# Antibody variants against the calponin-homology domain of yeast fimbrin

The starting design was an antibody Fv set against helices and loops of a calponin-homology domain from Saccharomyces cerevisiae fimbrin, an actin-bundling protein. All structures and binding effects were computed rather than measured.

Target: DMSDSQILKWAQDQVTKGGKNSTIRSFKDQALSNAHFLLDVLNGIAPGYVDYDLVTPGNTEEERYANARLAISIARKLGALIWLVPEDINEVRARLIITFIASLMTLNK

Starting design: VH: QVQLQQSGPRLVRPSQTLSLTCAISGDSITSSDVKWSWIRQSPSRGLEWLGRTYYNGRWINDYAVSVKSRITVNPDTSRNQFTLQLNSVTPEDTALYYCARKVSSYGVKYFDYWGQGTLVTVSS VL: QSALTQPASVSGSPGQSITISCTGTSSDVLIPDLVTWYQQHPDKAPKVLLYYVSSRASGVSSRFSGSKSGNTASLTISGLQAEDQADYHCSSYLEDTQLVFGGGTKLTVL

Binder residues are marked HC (heavy chain) or LC (light chain), and unmarked residues belong to the target. Numbering is sequential along each chain and follows no antibody scheme.

The Fv sat over an acidic stretch of the target. HC K35 and HC R52 formed salt bridges with D51 and D53, while CDR-H3 and LC Y93 also converged on D53. CDR-H2 reached N43, P47 and G48, and the light chain covered L54, P57, E62 and E63. Each mutant was compared with the template, the best design up to that point.

## 1. HC Y106P and LC Y52F

HC Y106 in CDR-H3 lay against H36, Y52 and V55 and hydrogen-bonded to D40. LC Y52 in CDR-L2 rested on P57 and hydrogen-bonded to the V55 backbone. With both mutations in place, predicted binding was about the same as for the template, which was retained. The proline made no lasting contact, and the phenylalanine kept only P57, suggesting that the lost interactions contributed little overall.

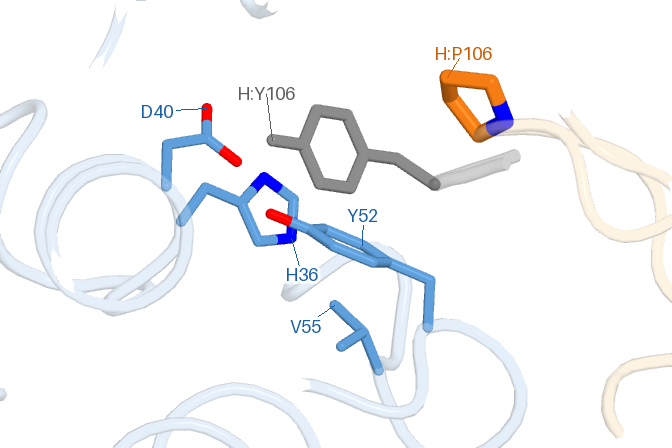
HC Y106P is shown with target H36, D40, Y52 and V55 (old side chain gray, new side chain orange, target residues blue). In every panel, a dashed line is a polar contact in that particular model; the text goes by what most predictions agree on, which may be fewer bonds.

## 2. HC S104I and HC S105K

In CDR-H3, HC S104 hydrogen-bonded to the side chain and backbone of D53, whereas HC S105 had no regular partner. The double mutant showed far poorer predicted binding and was dropped. It could not be placed reliably on the target, so its contacts were unknown. A bulky isoleucine without a hydroxyl may have fitted badly beside D53, but neither mutation was tested alone.

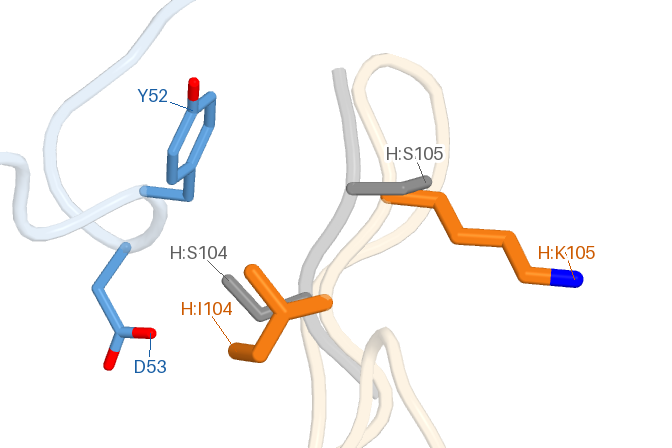
HC S104I and HC S105K are shown with target Y52 and D53.

## 3. HC K35H and LC Y93E

HC K35 in CDR-H1 paired with D51 and D53. LC Y93 in CDR-L3 hydrogen-bonded to D53 and lay against it and L54. Together, the mutations made predicted binding much weaker and were not kept. No dependable binding arrangement emerged. Removing a positive charge and adding a negative one beside the aspartates plausibly caused repulsion, although the two effects were not separated.

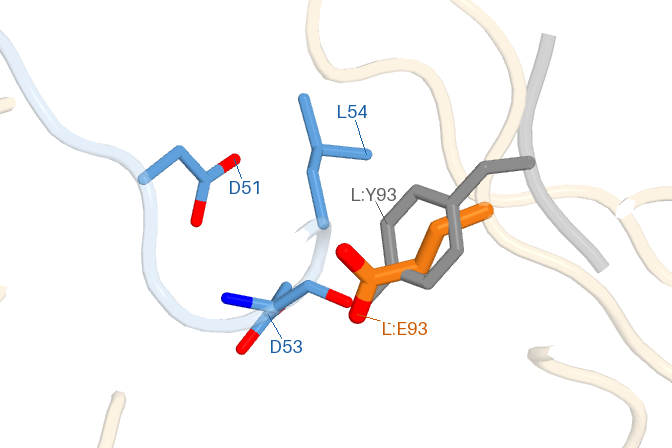
LC Y93E is shown with target D51, D53 and L54, with the mutant laid onto the template's pose.

## 4. HC K35Y

Tyrosine replaced the lysine that formed salt bridges with D51 and D53. With HC K35Y in place, modelled binding roughly matched the template, which stayed unchanged. The tyrosine hydrogen-bonded to D51 and the D53 backbone and leaned on D53, while HC S104 lost its bond to that backbone. The new interactions may have compensated for the missing charge.

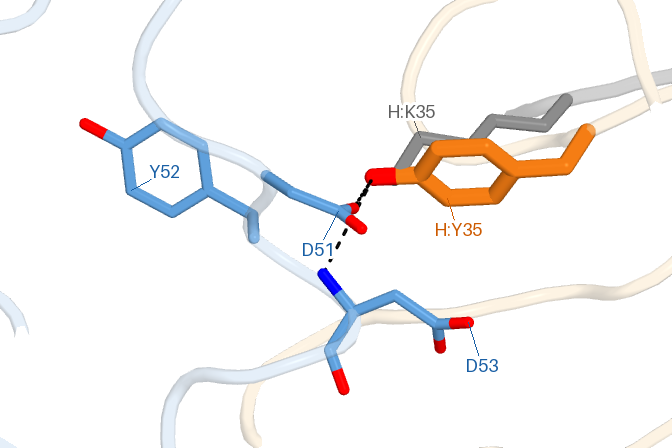
HC K35Y is shown with target D51, Y52 and D53.

## 5. HC S105I

HC S105 had no persistent contact with the target. The isoleucine mutant showed essentially unchanged predicted binding and was not carried forward. The larger side chain found no partner either, which probably explained the indifference.

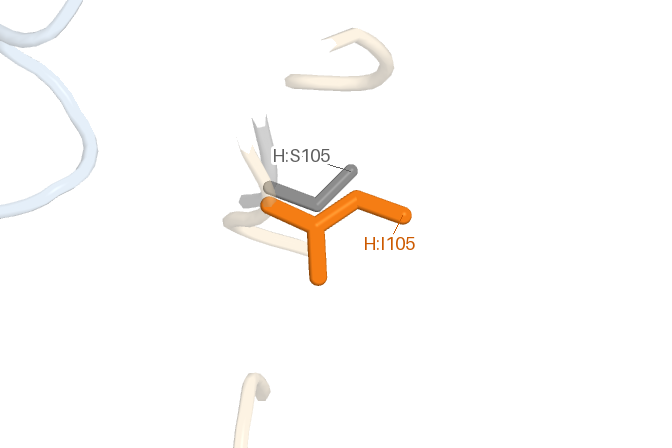
HC S105I is shown, with no target residue near enough to draw.

## 6. HC R58K

HC R58 in CDR-H2 hydrogen-bonded to the P47 backbone. Changing it to lysine made no appreciable difference to computed binding, and arginine was kept. The shorter lysine only grazed P47, so this hydrogen bond appeared dispensable.

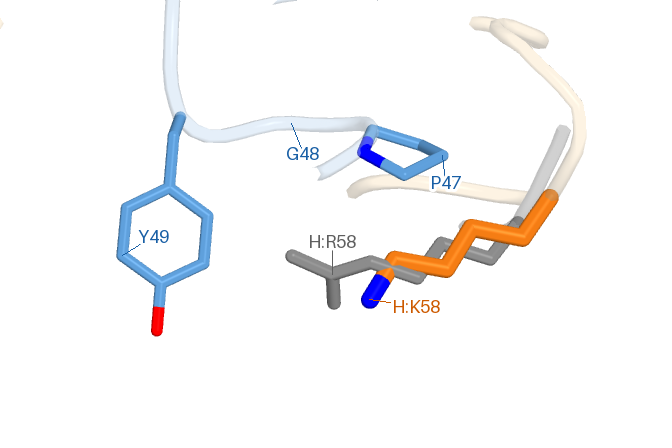
HC R58K is shown with target P47, G48 and Y49.

## 7. HC Y54L

HC Y54 in CDR-H2 brushed G48. With leucine in its place, predicted binding stayed near that of the template, which was retained. The leucine did not engage the target, HC R52 lost its salt bridges to D51 and D53, and HC K35 sat less closely against D53. The contacts did not explain why these losses were tolerated.

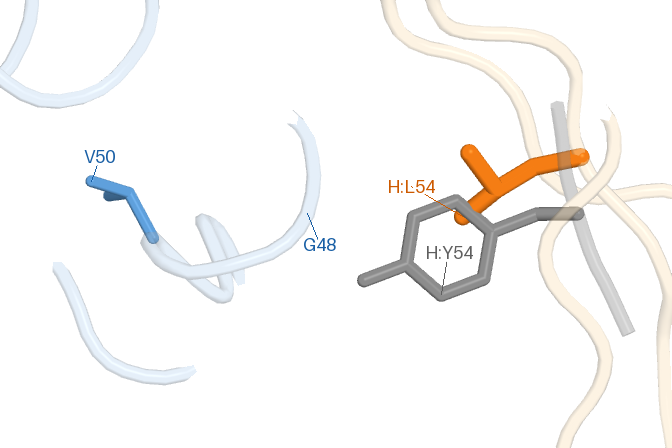
HC Y54L is shown with target G48 and V50.

## 8. HC I60L

HC I60 in CDR-H2 rested against G48. The leucine mutant showed similar computed binding and was not adopted. Leucine covered the same glycine, suggesting that either aliphatic shape suited this part of the loop.

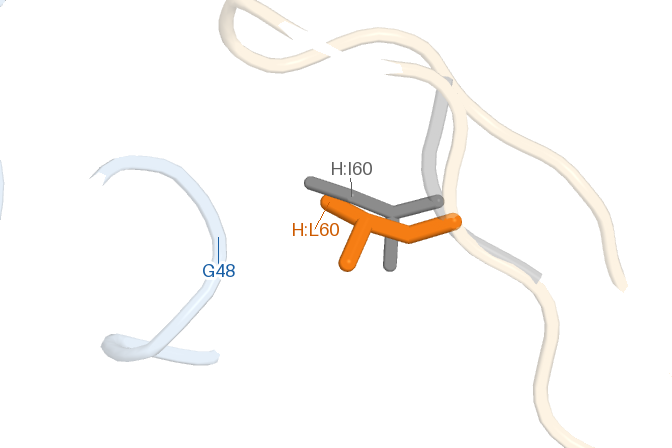
HC I60L is shown with target G48.

## 9. HC Y106S

Serine replaced the tyrosine that touched H36, D40, Y52 and V55. HC Y106S left predicted binding about the same, and the template stood. Serine held none of those contacts, and HC S104 lost its bond to the D53 backbone. As in mutant 1, the ring seemed to matter less than its broad footprint implied.

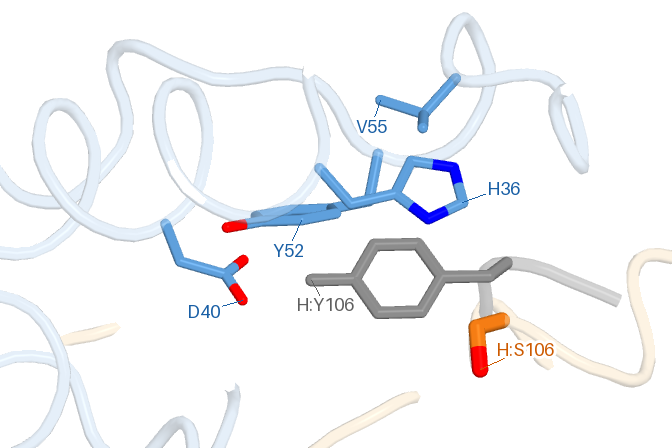
HC Y106S is shown with target H36, D40, Y52 and V55.

## 10. LC D33L

LC D33 in CDR-L1 touched E63, with its carboxylate near those of E62 and E63. With LC D33L in place, predicted binding was stronger than for the template, and this mutant replaced it. Leucine nestled against both glutamates of the helix, probably relieving repulsion while covering their aliphatic portions. HC D62 also no longer lay near the like-charged D51, but that had occurred without benefit in mutants 1, 5 and 6.

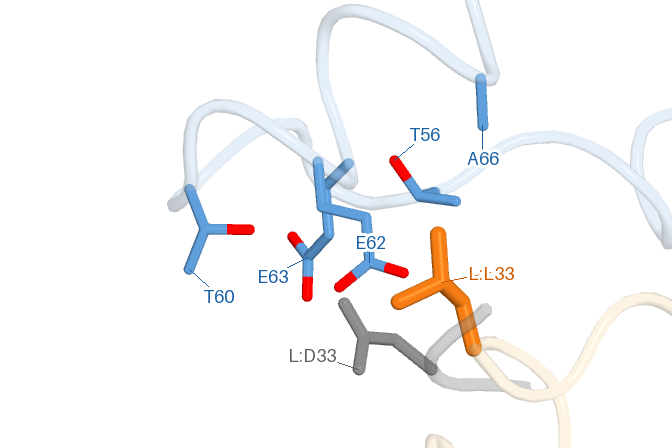
LC D33L is shown with target T56, T60, E62, E63 and A66.

## 11. HC K102H and HC K109I

Both CDR-H3 lysines lay against D53. HC K102 formed a salt bridge with it, and HC K109 hydrogen-bonded to the backbone of Y52 and V55. The double mutant showed poorer predicted binding and was discarded. Histidine scarcely reached D53, while isoleucine touched it without hydrogen bonding. Among other shifts, HC G107 gained a backbone bond to V55, and LC K68 lost its salt bridge to E62. Reduced polar pairing around D53 was a likely cause, though neither mutation could be singled out.

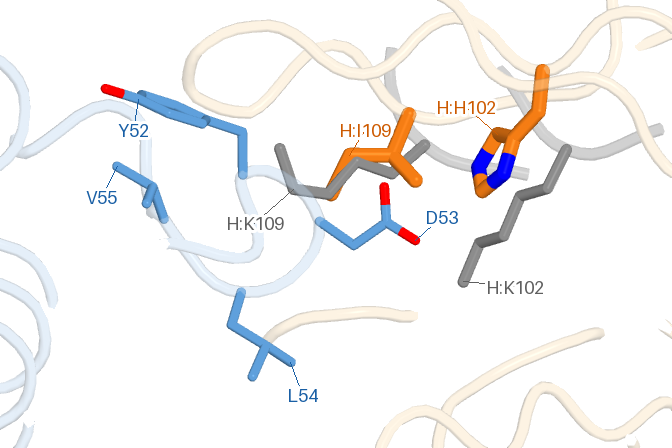
HC K109I and HC K102H are shown with target Y52, D53, L54 and V55.

## 12. HC K109N

Here the lysine that touched D53 and bonded to the Y52 and V55 backbone was changed alone. HC K109N made predicted binding stronger and joined LC D33L in the template. Asparagine stayed against D53 and hydrogen-bonded to its backbone. A short, neutral amide may have satisfied the target's main chain at less cost than burying a flexible, charged lysine.

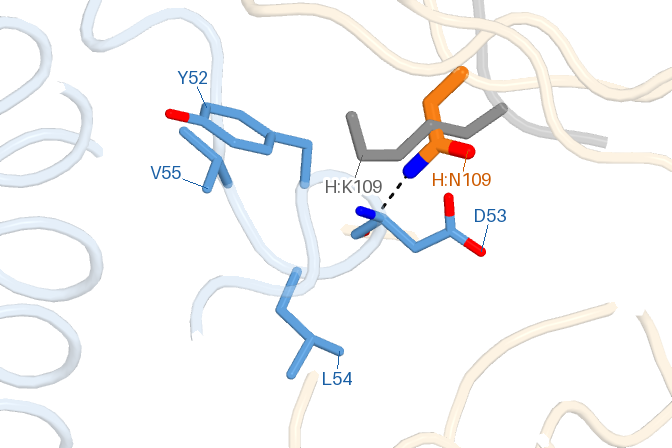
HC K109N is shown with target Y52, D53, L54 and V55.

## 13. LC P32L and LC T97G

In this template, LC P32 in CDR-L1 had no stable contact, and LC T97 in CDR-L3 touched D51 and L54. With both mutations in place, modelled binding was stronger, and both were carried forward. The leucine stayed clear of the target, and the glycine only skimmed D51 and L54. LC L33 gained contact with T56, while HC N109 sat less snugly against D53. The light-chain loops may have settled differently, but the contacts did not reveal which mutation helped.

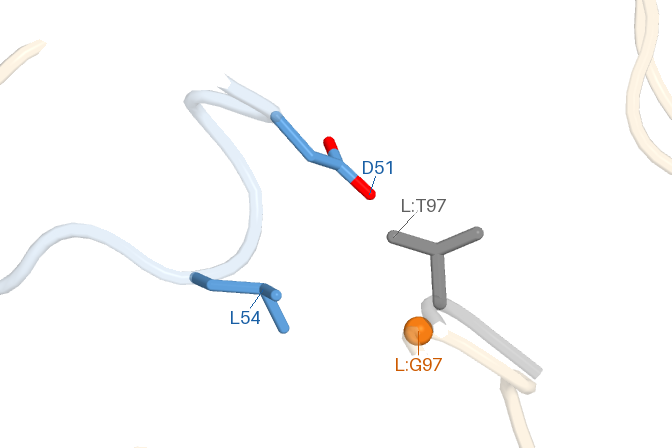
LC T97G is shown with target D51 and L54.

## 14. LC L34P

LC L34 in CDR-L1 made a hydrophobic contact with L54. The proline mutant showed poorer computed binding, so leucine was kept. Proline lost L54 and only brushed D53. Neighboring contacts also shifted, with LC L33 leaving E62. The loss of leucine-to-leucine packing, perhaps with distortion of the loop, probably outweighed the contacts gained elsewhere.

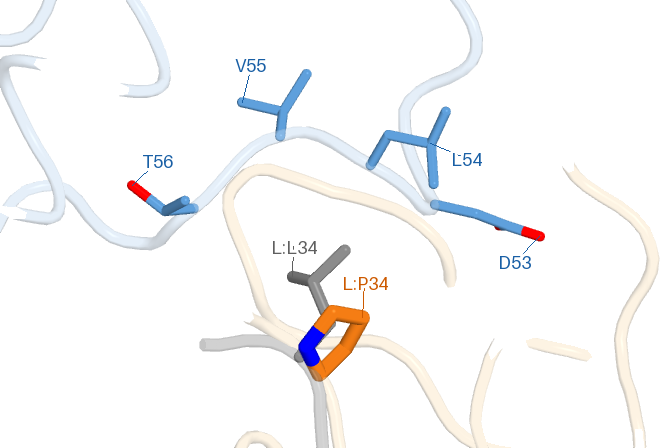
LC L34P is shown with target D53, L54, V55 and T56.

## 15. HC G107T and LC Y52F

HC G107 in CDR-H3 had no consistent partner, and LC Y52 by now touched only P57. The two mutations made predicted binding stronger and were adopted. Threonine did not engage the target, and phenylalanine stayed on P57. HC S104 traded its bonds to the Y52 and D53 backbone for closer packing against D53. LC Y52F had also appeared in the neutral mutant 1, so threonine may have helped by shaping CDR-H3, but neither mutation was isolated.

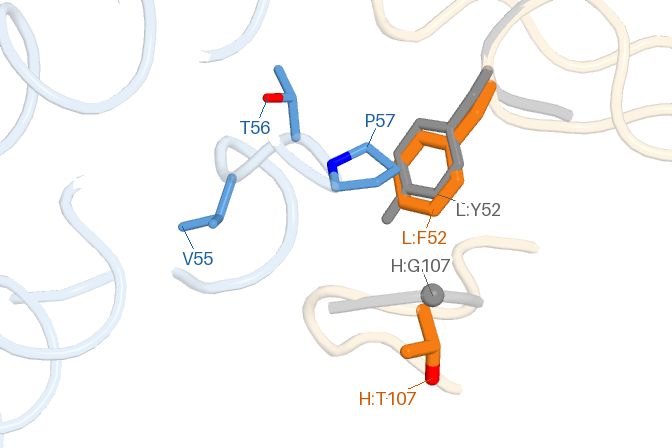
LC Y52F and HC G107T are shown with target V55, T56 and P57.

## Final design and target preferences

Mutant 15 ranked best overall and was predicted to bind far more strongly than the starting design, with a confidently modelled interface. It carried HC G107T, HC K109N, LC P32L, LC D33L, LC Y52F and LC T97G.

Final design: VH: QVQLQQSGPRLVRPSQTLSLTCAISGDSITSSDVKWSWIRQSPSRGLEWLGRTYYNGRWINDYAVSVKSRITVNPDTSRNQFTLQLNSVTPEDTALYYCARKVSSYTVNYFDYWGQGTLVTVSS VL: QSALTQPASVSGSPGQSITISCTGTSSDVLILLLVTWYQQHPDKAPKVLLYFVSSRASGVSSRFSGSKSGNTASLTISGLQAEDQADYHCSSYLEDGQLVFGGGTKLTVL

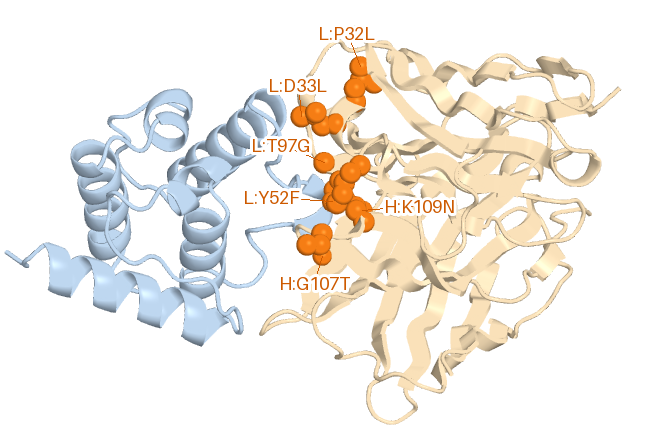
The final complex is shown with the target pale blue, the binder pale orange and side chains that differ from the start as orange spheres.

The modelled interface centered on D51, D53 and L54. HC K35 and HC R52 paired with the aspartates, HC S104, HC N109 and LC Y93 hydrogen-bonded to D53, and HC K102 lay against it. LC L30 and LC L34 covered L54. Outlying salt bridges, not tested directly, joined HC D33 to K20, LC K68 to E62 and LC E95 to R69.

The predictions favored hydrogen-bond donors around D53, though not necessarily charged ones: tyrosine was tolerated at HC 35, and asparagine was preferred to lysine at HC 109. On the light chain they favored leucine at LC 33 against E62 and E63 and at LC 34 against L54, and accepted phenylalanine at LC 52 over P57. HC 54, 58, 60 and 106 tolerated the replacements tried. The predictions disfavored an acidic side chain facing the glutamates, proline at LC 34, and paired mutations that stripped D53 of its polar partners or placed a negative charge beside it.